# Mutating a minibinder against glutaredoxin

The target is glutaredoxin: MSDVQEFIRETVTQHPVVLFMKGTAQFPQCGFSGKAIQILKSCGVKKLVTVNVLEDDEVRQGIKEFSSWPTIPQLYVAGEFIGGSDIMNEMNESGELKTLLEQSGATA

The starting minibinder is: DEEERRREIERIAERALRTSIRMLEIAARMARKAKNDPEESEEYKEELKAVKKRVIKQYERLVKLGVPEEAKKEFKEKLEEFIKIIKNQ

Predicted structure:
Amino acid sequence: MSDVQEFIRETVTQHPVVLFMKGTAQFPQCGFSGKAIQILKSCGVKKLVTVNVLEDDEVRQGIKEFSSWPTIPQLYVAGEFIGGSDIMNEMNESGELKTLLEQSGATA
Amino acid sequence: DEEERRREIERIAERALRTSIRMLEIAARMARKAKNDPEESEEYKEELKAVKKRVIKQYERLVKLGVPEEAKKEFKEKLEEFIKIIKNQ
Repeated sequence: MSDVQEFIRETVTQHPVVLFMKGTAQFPQCGFSGKAIQILKSCGVKKLVTVNVLEDDEVRQGIKEFSSWPTIPQLYVAGEFIGGSDIMNEMNESGELKTLLEQSGATA
Repeated sequence: DEEERRREIERIAERALRTSIRMLEIAARMARKAKNDPEESEEYKEELKAVKKRVIKQYERLVKLGVPEEAKKEFKEKLEEFIKIIKNQ
């Protein structure tokens, strides 16, 4: 087990909501990452942890292996991989994302 | 003790399988929308392909841990429905 895989596992299990993204919540560096942030803010997330994959190429490649998912951003809620930007958008349009986030305690 | 541990593993496996079923349901809705709006299709296609690959890989792993037959049946139904939708594009 690599050190980066352990880091990712600890990060997603120790926080109720984690977004792996390009850039930061304040300064997204990709349109898809920026959209993911806007969606999470619109859902009222208060306890968002973000990981900027542009700062660490091992994390950037490691998260794709960890999730078996090829794209950034990647959303994790209560330690479970939820999806990328398109899945997040679909769940936001249906209201399912807000329900999931409220159930995790991320909006309180 | 060993029986309690086995039941806990089975509960975790069923929860993970039901999360995969939810992902398939969401992906099916995305795929139906993409039929009606081809401009969305390239990004959707990559994520839809990723959904298929991930849920199949998870299913193969989770059934070895012990999941209810009802959950396996539901997964197969949702996967088949999803595949039919993306094949008709």

All structures and outcomes here are computed rather than measured, and each change in binding reflects how a structure prediction model rates that variant's interface.

## Lys33Tyr/Tyr44Glu/Glu46Leu/Ala50Thr

This candidate ranks far lower than the starting design, our first incumbent, and has no reliable bound pose. In the incumbent, loop residue Lys33 forms salt bridges with target Glu90 and Glu93. On the binder's second helix, Tyr44 rests against target Asp86, Glu46 against Thr71, and Ala50 against Trp69 and Pro70. Removing a positive charge and adding a negative one beside acidic residues is plausibly harmful, but no single mutation can be blamed.

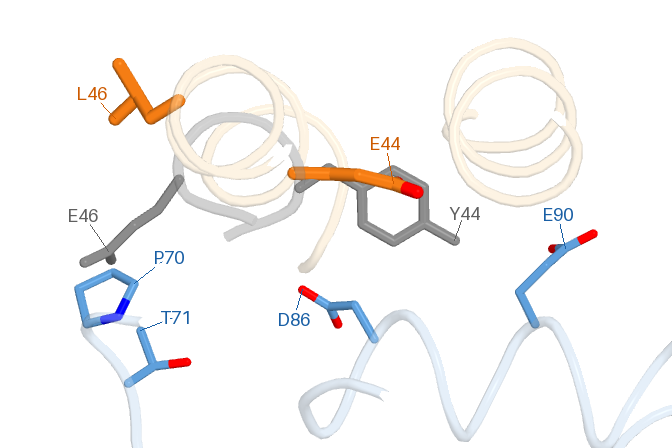
Tyr44Glu and Glu46Leu laid onto the incumbent's pose, with old side chains in gray, new ones in orange, and target Pro70, Thr71, Asp86 and Glu90 in blue. Only one of the repeated predictions is pictured each time, with dashes for its possible hydrogen bonds; the discussion ignores those that don't recur across predictions.

## Met30Glu

Met30Glu ranks far lower, and the model cannot place it with confidence. Met30, on the binder's first helix, packs against target Asp86, Ile87 and Glu90. Glutamate would put a negative charge between acidic side chains while offering Ile87 less nonpolar surface.

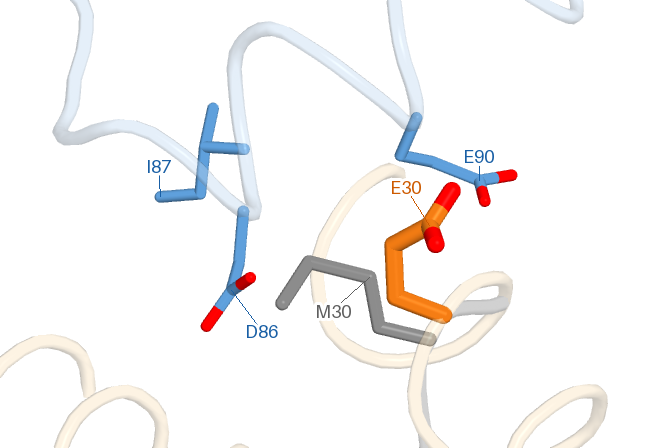
Met30Glu overlaid on the incumbent's pose, with target Asp86, Ile87 and Glu90.

## Ala50Val

With Ala50Val, the design ranks far lower and its docking becomes uncertain. Alanine's methyl group sits against target Trp69 and Pro70. Valine is also nonpolar, so the likelier difficulty is its branched bulk, which may not fit and is less favorable in a helix.

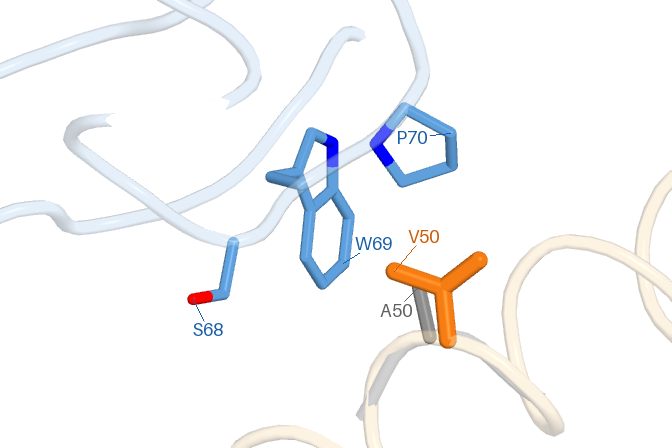
Ala50Val superimposed on the incumbent's pose, near target Ser68, Trp69 and Pro70.

## Arg29Lys/Lys33Tyr/Tyr44Glu/Glu46Tyr

This combination ranks far lower, with no dependable pose. The incumbent's Arg29, on the first helix, pairs with target Glu90 and Glu96, and lysine at least preserves its charge. The other mutations remove Lys33's salt bridges, place an acid near target Asp86 and bring a large ring toward Thr71. Lys33Tyr and Tyr44Glu also occur in the first candidate, which makes them suspects without isolating either.

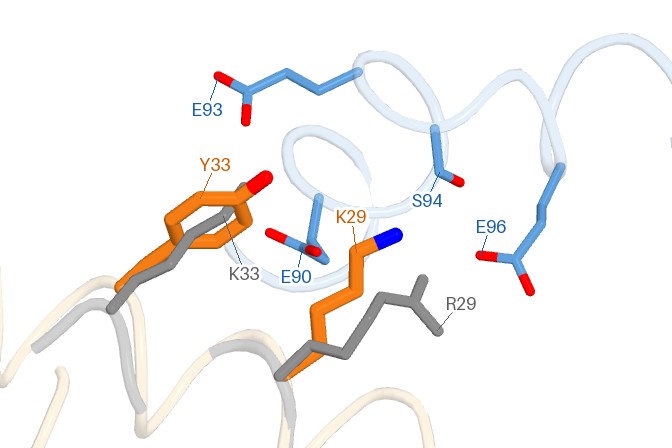
Arg29Lys and Lys33Tyr laid onto the incumbent's pose, with target Glu90, Glu93, Ser94 and Glu96.

## Glu47Ser

Glu47Ser ranks far lower and yields no trustworthy complex. From the second helix, Glu47 packs against target Trp69, Gly84 and Asp86 and hydrogen-bonds to the backbone of Ser85, Asp86 and Ile87. These residues begin a helix, where exposed backbone amides generally welcome a carboxylate. Serine is uncharged and probably too short to reach them.

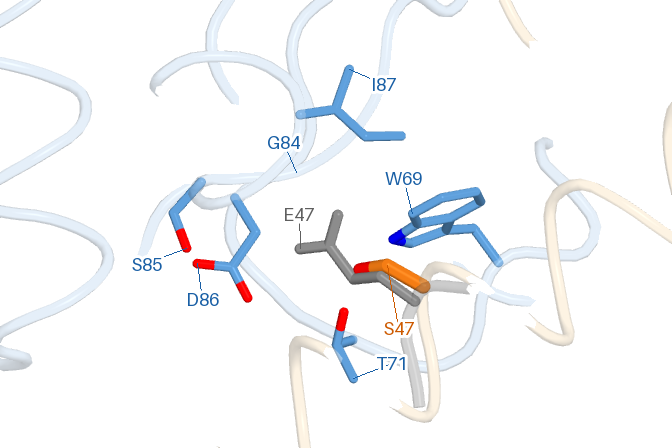
Glu47Ser with target Trp69, Thr71 and Gly84 through Ile87.

## Arg29Ser

The Arg29Ser candidate ranks far lower, its position on the target unresolved. Arginine lies along target Glu90 and forms salt bridges with both Glu90 and Glu96. Serine has neither the length nor the charge to do this, which likely explains the drop.

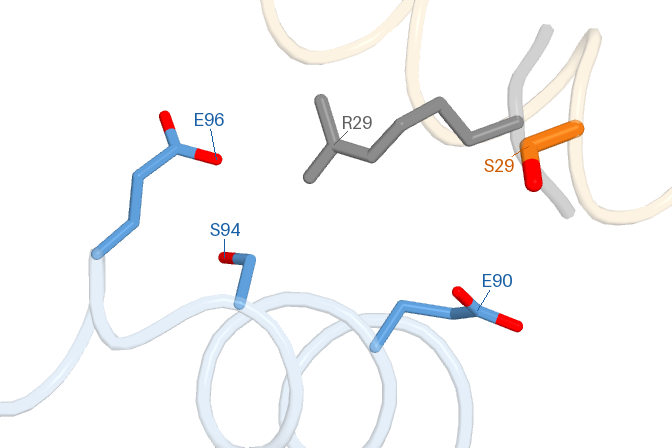
Arg29Ser beside target Glu90, Ser94 and Glu96.

## Met23Ala

Met23Ala ranks far lower than the incumbent, and no convincing pose emerges. Met23 extends from the first helix onto target Phe81 and Ile87. Trimming it to a methyl group would presumably leave a gap over this hydrophobic patch.

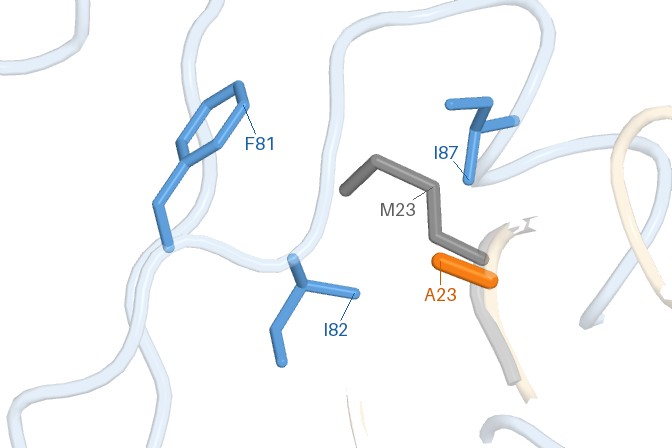
Met23Ala overlaid on the incumbent's pose, with target Phe81, Ile82 and Ile87.

## Glu47Asp

Glu47Asp ranks far lower, with no well-defined docking. Aspartate keeps the charge but is one methylene shorter. It may therefore fall short of the target backbone at Ser85 through Ile87 while still being repelled by Asp86. Charge alone seems insufficient here.

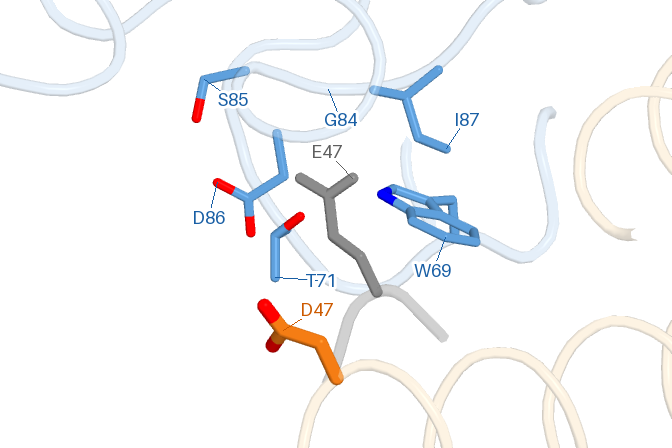
Glu47Asp near target Trp69, Thr71, Gly84, Ser85, Asp86 and Ile87.

## Met30Arg

Substituting Met30Arg gives a candidate that ranks far lower and cannot be placed reliably. Arginine might seem a good partner for target Asp86 and Glu90, but methionine also covers Ile87. Since both charges fare badly here, the position probably needs a nonpolar side chain.

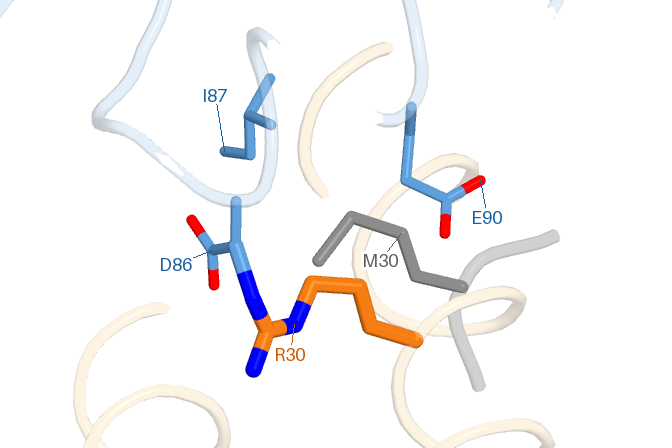
Met30Arg with target Asp86, Ile87 and Glu90.

## Arg29Tyr

Arg29Tyr ranks far lower, leaving the bound arrangement in doubt. Tyrosine is large enough to offer some packing against target Glu90, but cannot form salt bridges with it or with Glu96. Together with the serine result, this suggests that positive charge matters more than bulk.

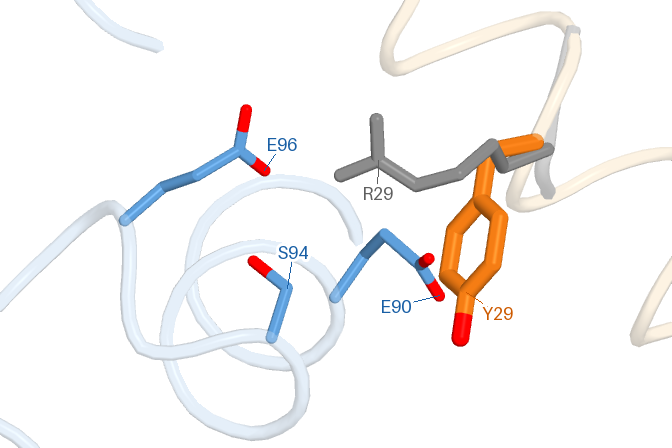
Arg29Tyr superimposed on the incumbent's pose, near target Glu90, Ser94 and Glu96.

## Ala50Asp

The design carrying Ala50Asp ranks far lower and lacks a credible pose. Aspartate would press a larger, charged group against target Trp69 and Pro70, where alanine makes a compact nonpolar contact. Crowding could explain both this result and valine's, with charge burial an added cost here.

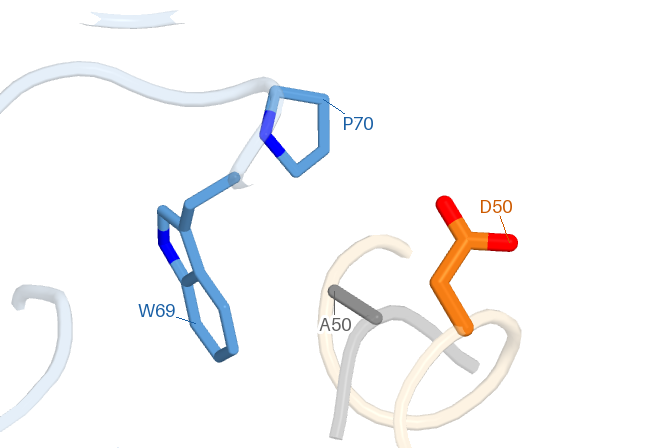
Ala50Asp laid onto the incumbent's pose, with target Trp69 and Pro70.

## Lys57Val

Lys57Val ranks far higher and becomes the incumbent. Lys57, late in the second helix, hydrogen-bonds to target Ser68, whereas valine only grazes it. Meanwhile, binder Arg54 gains packing against target Trp69. The lost hydrogen bond is evidently dispensable, and removing lysine may let the helix settle better, though the contacts hardly explain so large a gain.

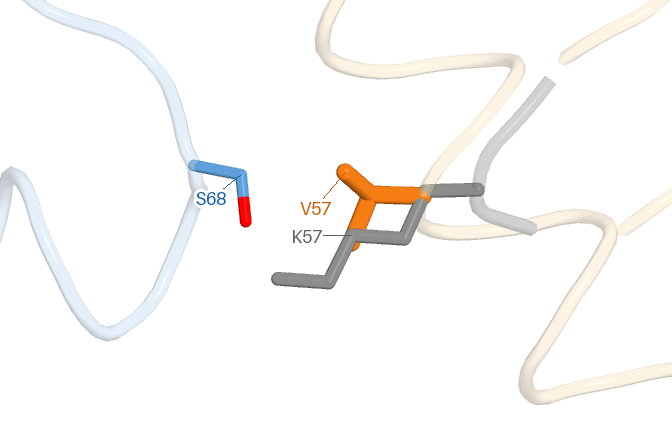
Lys57Val beside target Ser68.

## Ala50Arg

On the new incumbent, Ala50Arg ranks far lower, and the model finds no secure placement. The space against target Trp69 and Pro70 has now tolerated neither a branched, an acidic nor a long basic side chain. All exceed alanine in size, which points to a tight fit.

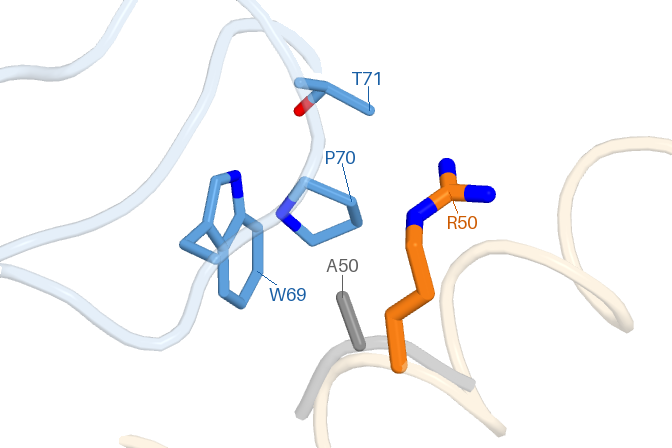
Ala50Arg overlaid on the incumbent's pose, with target Trp69, Pro70 and Thr71.

## Arg22Asn/Glu46Lys/Glu47Ile/Val57Phe

This candidate ranks lower than the incumbent. Ile47 retains packing against target Asp86 but loses glutamate's backbone hydrogen bonds and its contacts with Trp69 and Gly84. Asn22, on the first helix, gives up a faint contact with target Leu100, and Lys46 loses Thr71. Phe57 brushes Ser68 as valine does, while binder Tyr44 comes away from Asp86. Losing Glu47 is the likeliest cause, although the mutations are not separated.

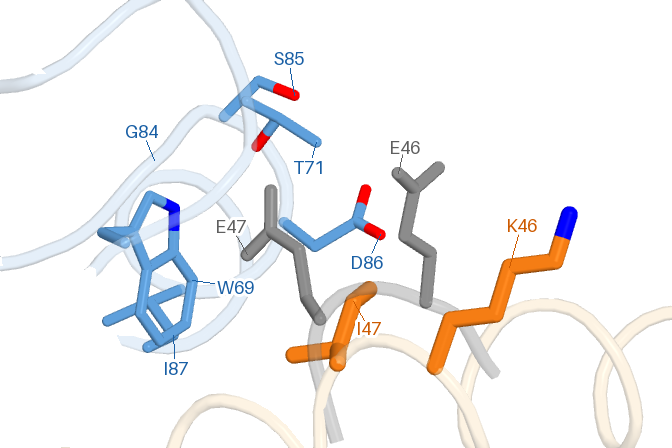
Glu47Ile and Glu46Lys with target Trp69, Thr71 and Gly84 through Ile87.

## Tyr44Lys

Tyr44Lys ranks higher and is carried forward with Val57. Tyrosine packs against target Asp86, while lysine makes only slight contact, though its charge suits the acidic surroundings. Elsewhere, binder Arg18 and Arg22 gain salt bridges with target Glu80, and binder Ile26 gains contact with Ile87 as Met23 loses it. Binder Glu43 also no longer holds its negative charge close to Asp86. The benefit may thus come from better charge balance and a small shift across the interface.

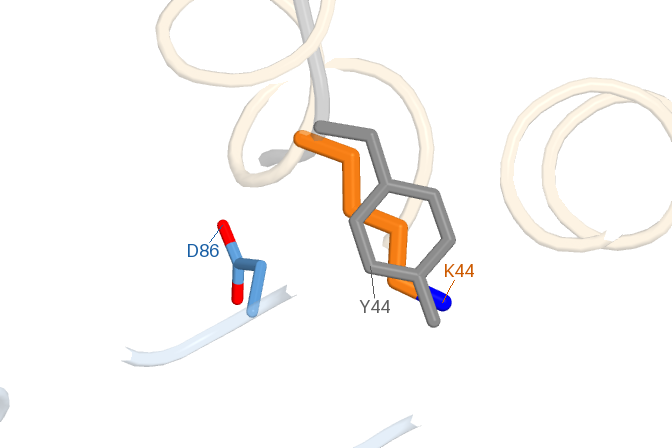
Tyr44Lys next to target Asp86.

## Ile26Val/Glu43His/Glu46Met/Lys53Glu

These mutations together rank higher, and all pass into the incumbent. On the second helix, Glu43 only skims target Asp86, whereas His43 hydrogen-bonds to it and packs against Phe32. Binder Lys44 gains a backbone hydrogen bond with Asp86, while Arg54 loses its packing on Trp69.

On the first helix, Val26 keeps isoleucine's contacts with target Ile87, Glu90 and Met91. Met46 touches Thr71 more lightly than glutamate, and position 53 has no lasting target contact before or after. Exchanging an acid for a hydrogen-bond partner near Asp86 is an attractive explanation, but His43 is never tested alone.

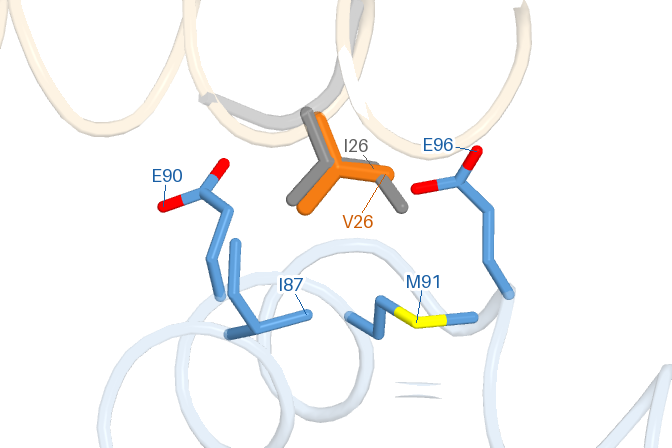
Ile26Val with target Ile87, Glu90, Met91 and Glu96.

## Val57Met

Val57Met ranks about level with the incumbent, so valine stays. Methionine packs against target Ser68, which valine scarcely reaches, yet the extra contact brings no clear predicted benefit. The earlier gain at this position may owe more to removing lysine than to valine's particular shape.

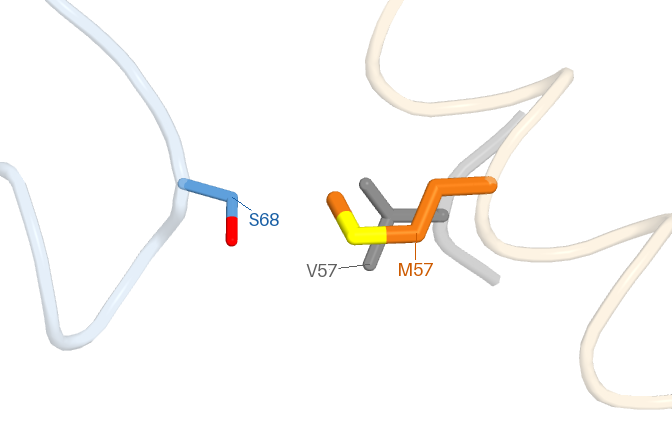
Val57Met beside target Ser68.

## Arg29Lys/Lys35Arg/Glu47Lys/Ala50Gln

The resulting candidate ranks far lower. Lys47 hydrogen-bonds to target Thr71 and packs against Asp86, but the bonds to the Ser85 through Ile87 backbone disappear. Lys29 keeps the salt bridge with target Glu96 and only packs against Glu90. Arg35, in the loop, loses a marginal contact with target Asn89, and Gln50 still rests on Trp69 and Pro70.

Binder Arg54 picks up target Ser68, but Met23 leaves Trp69, His43 leaves Phe32, and Lys44 loses its backbone bond with Asp86. The drop agrees with earlier results at positions 47 and 50, though it cannot be assigned to either.

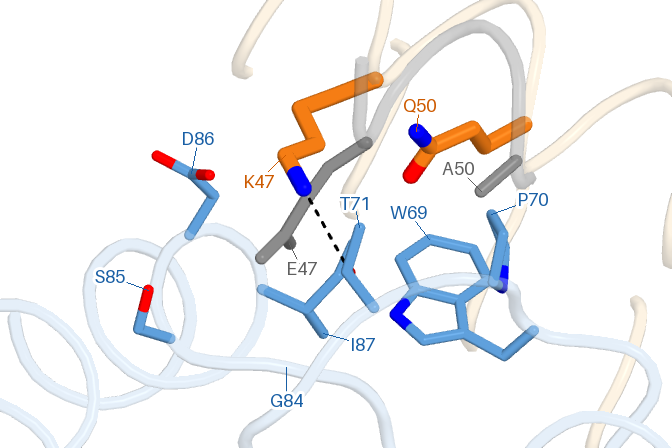
Glu47Lys and Ala50Gln with target Trp69, Pro70, Thr71 and Gly84 through Ile87.

## Glu47Tyr

Glu47Tyr ranks far lower than the incumbent. Tyrosine packs against target Trp69, Asp86 and Ile87, hydrogen-bonds to the backbone of Asp86 and Ile87, and removes the like-charge pairing with Asp86. However, the bond to Ser85 and the contact with Gly84 are gone. As in the previous candidate, binder Arg54 gains Ser68 while Met23, His43 and Lys44 lose their respective contacts with Trp69, Phe32 and Asp86. A bulky neutral ring apparently cannot substitute for a carboxylate at the right distance.

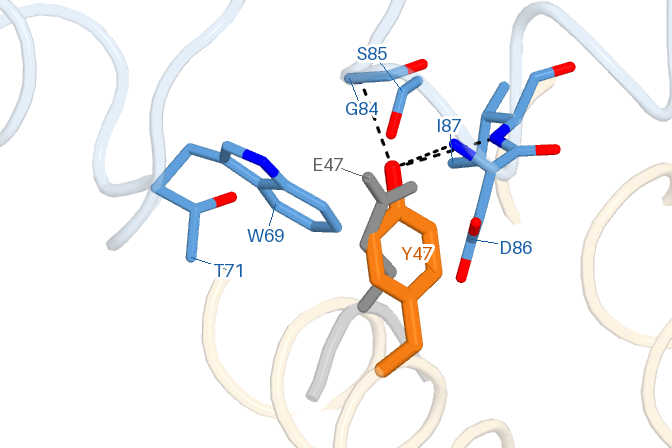
Glu47Tyr near target Trp69, Thr71, Gly84, Ser85, Asp86 and Ile87.

## The final design

The best design carries Ile26Val/Glu43His/Tyr44Lys/Glu46Met/Lys53Glu/Lys57Val. It ranks far higher than the start and has a confidently predicted interface.

Its sequence is: DEEERRREIERIAERALRTSIRMLEVAARMARKAKNDPEESEHKKMELKAVKERVIVQYERLVKLGVPEEAKKEFKEKLEEFIKIIKNQ

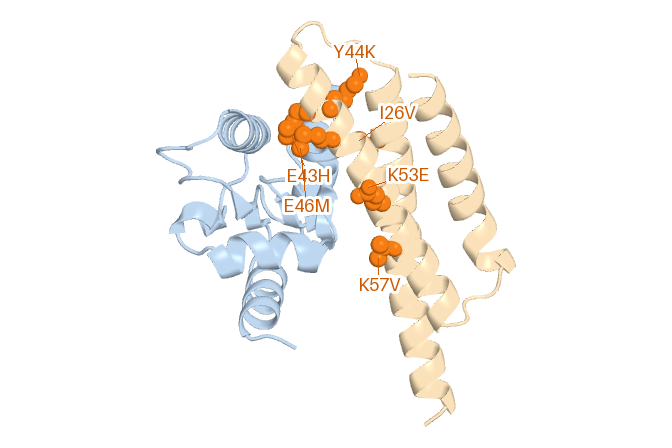
The final complex, with the target in pale blue, the binder in pale orange and side chains that differ from the start as orange spheres.

## What the predictions favor against glutaredoxin

On the binder's second helix, the predictions favor glutamate at 47, reaching the target backbone at Ser85 through Ile87 despite the nearby charge of Asp86. Every design that replaces it ranks lower. Position 50 is best left as alanine against target Trp69 and Pro70. Binder Val51 also packs on Trp69, and Arg54 meets Phe81 and the Ser67 backbone, though neither is mutated here.

On the first helix, methionine is favored at 23, over target Trp69 and Phe81, and at 30, over Ile87. Isoleucine or valine at 26 extends this packing to Met91. Positive side chains complement the surrounding acids: binder Arg29 and loop residue Lys33 engage target Glu90, with Glu96 and Glu93 respectively, while Arg15, Arg18 and Arg22 pair with Glu80.

The predicted gains come from the margins of this core. They favor valine or methionine over lysine at 57, lysine over tyrosine at 44, and, less certainly, histidine at 43. The changes to avoid are replacing Glu47, enlarging Ala50, shortening Met23, putting a charge at 30 and removing the charge at 29. Further acids near target Asp86 also look unfavorable.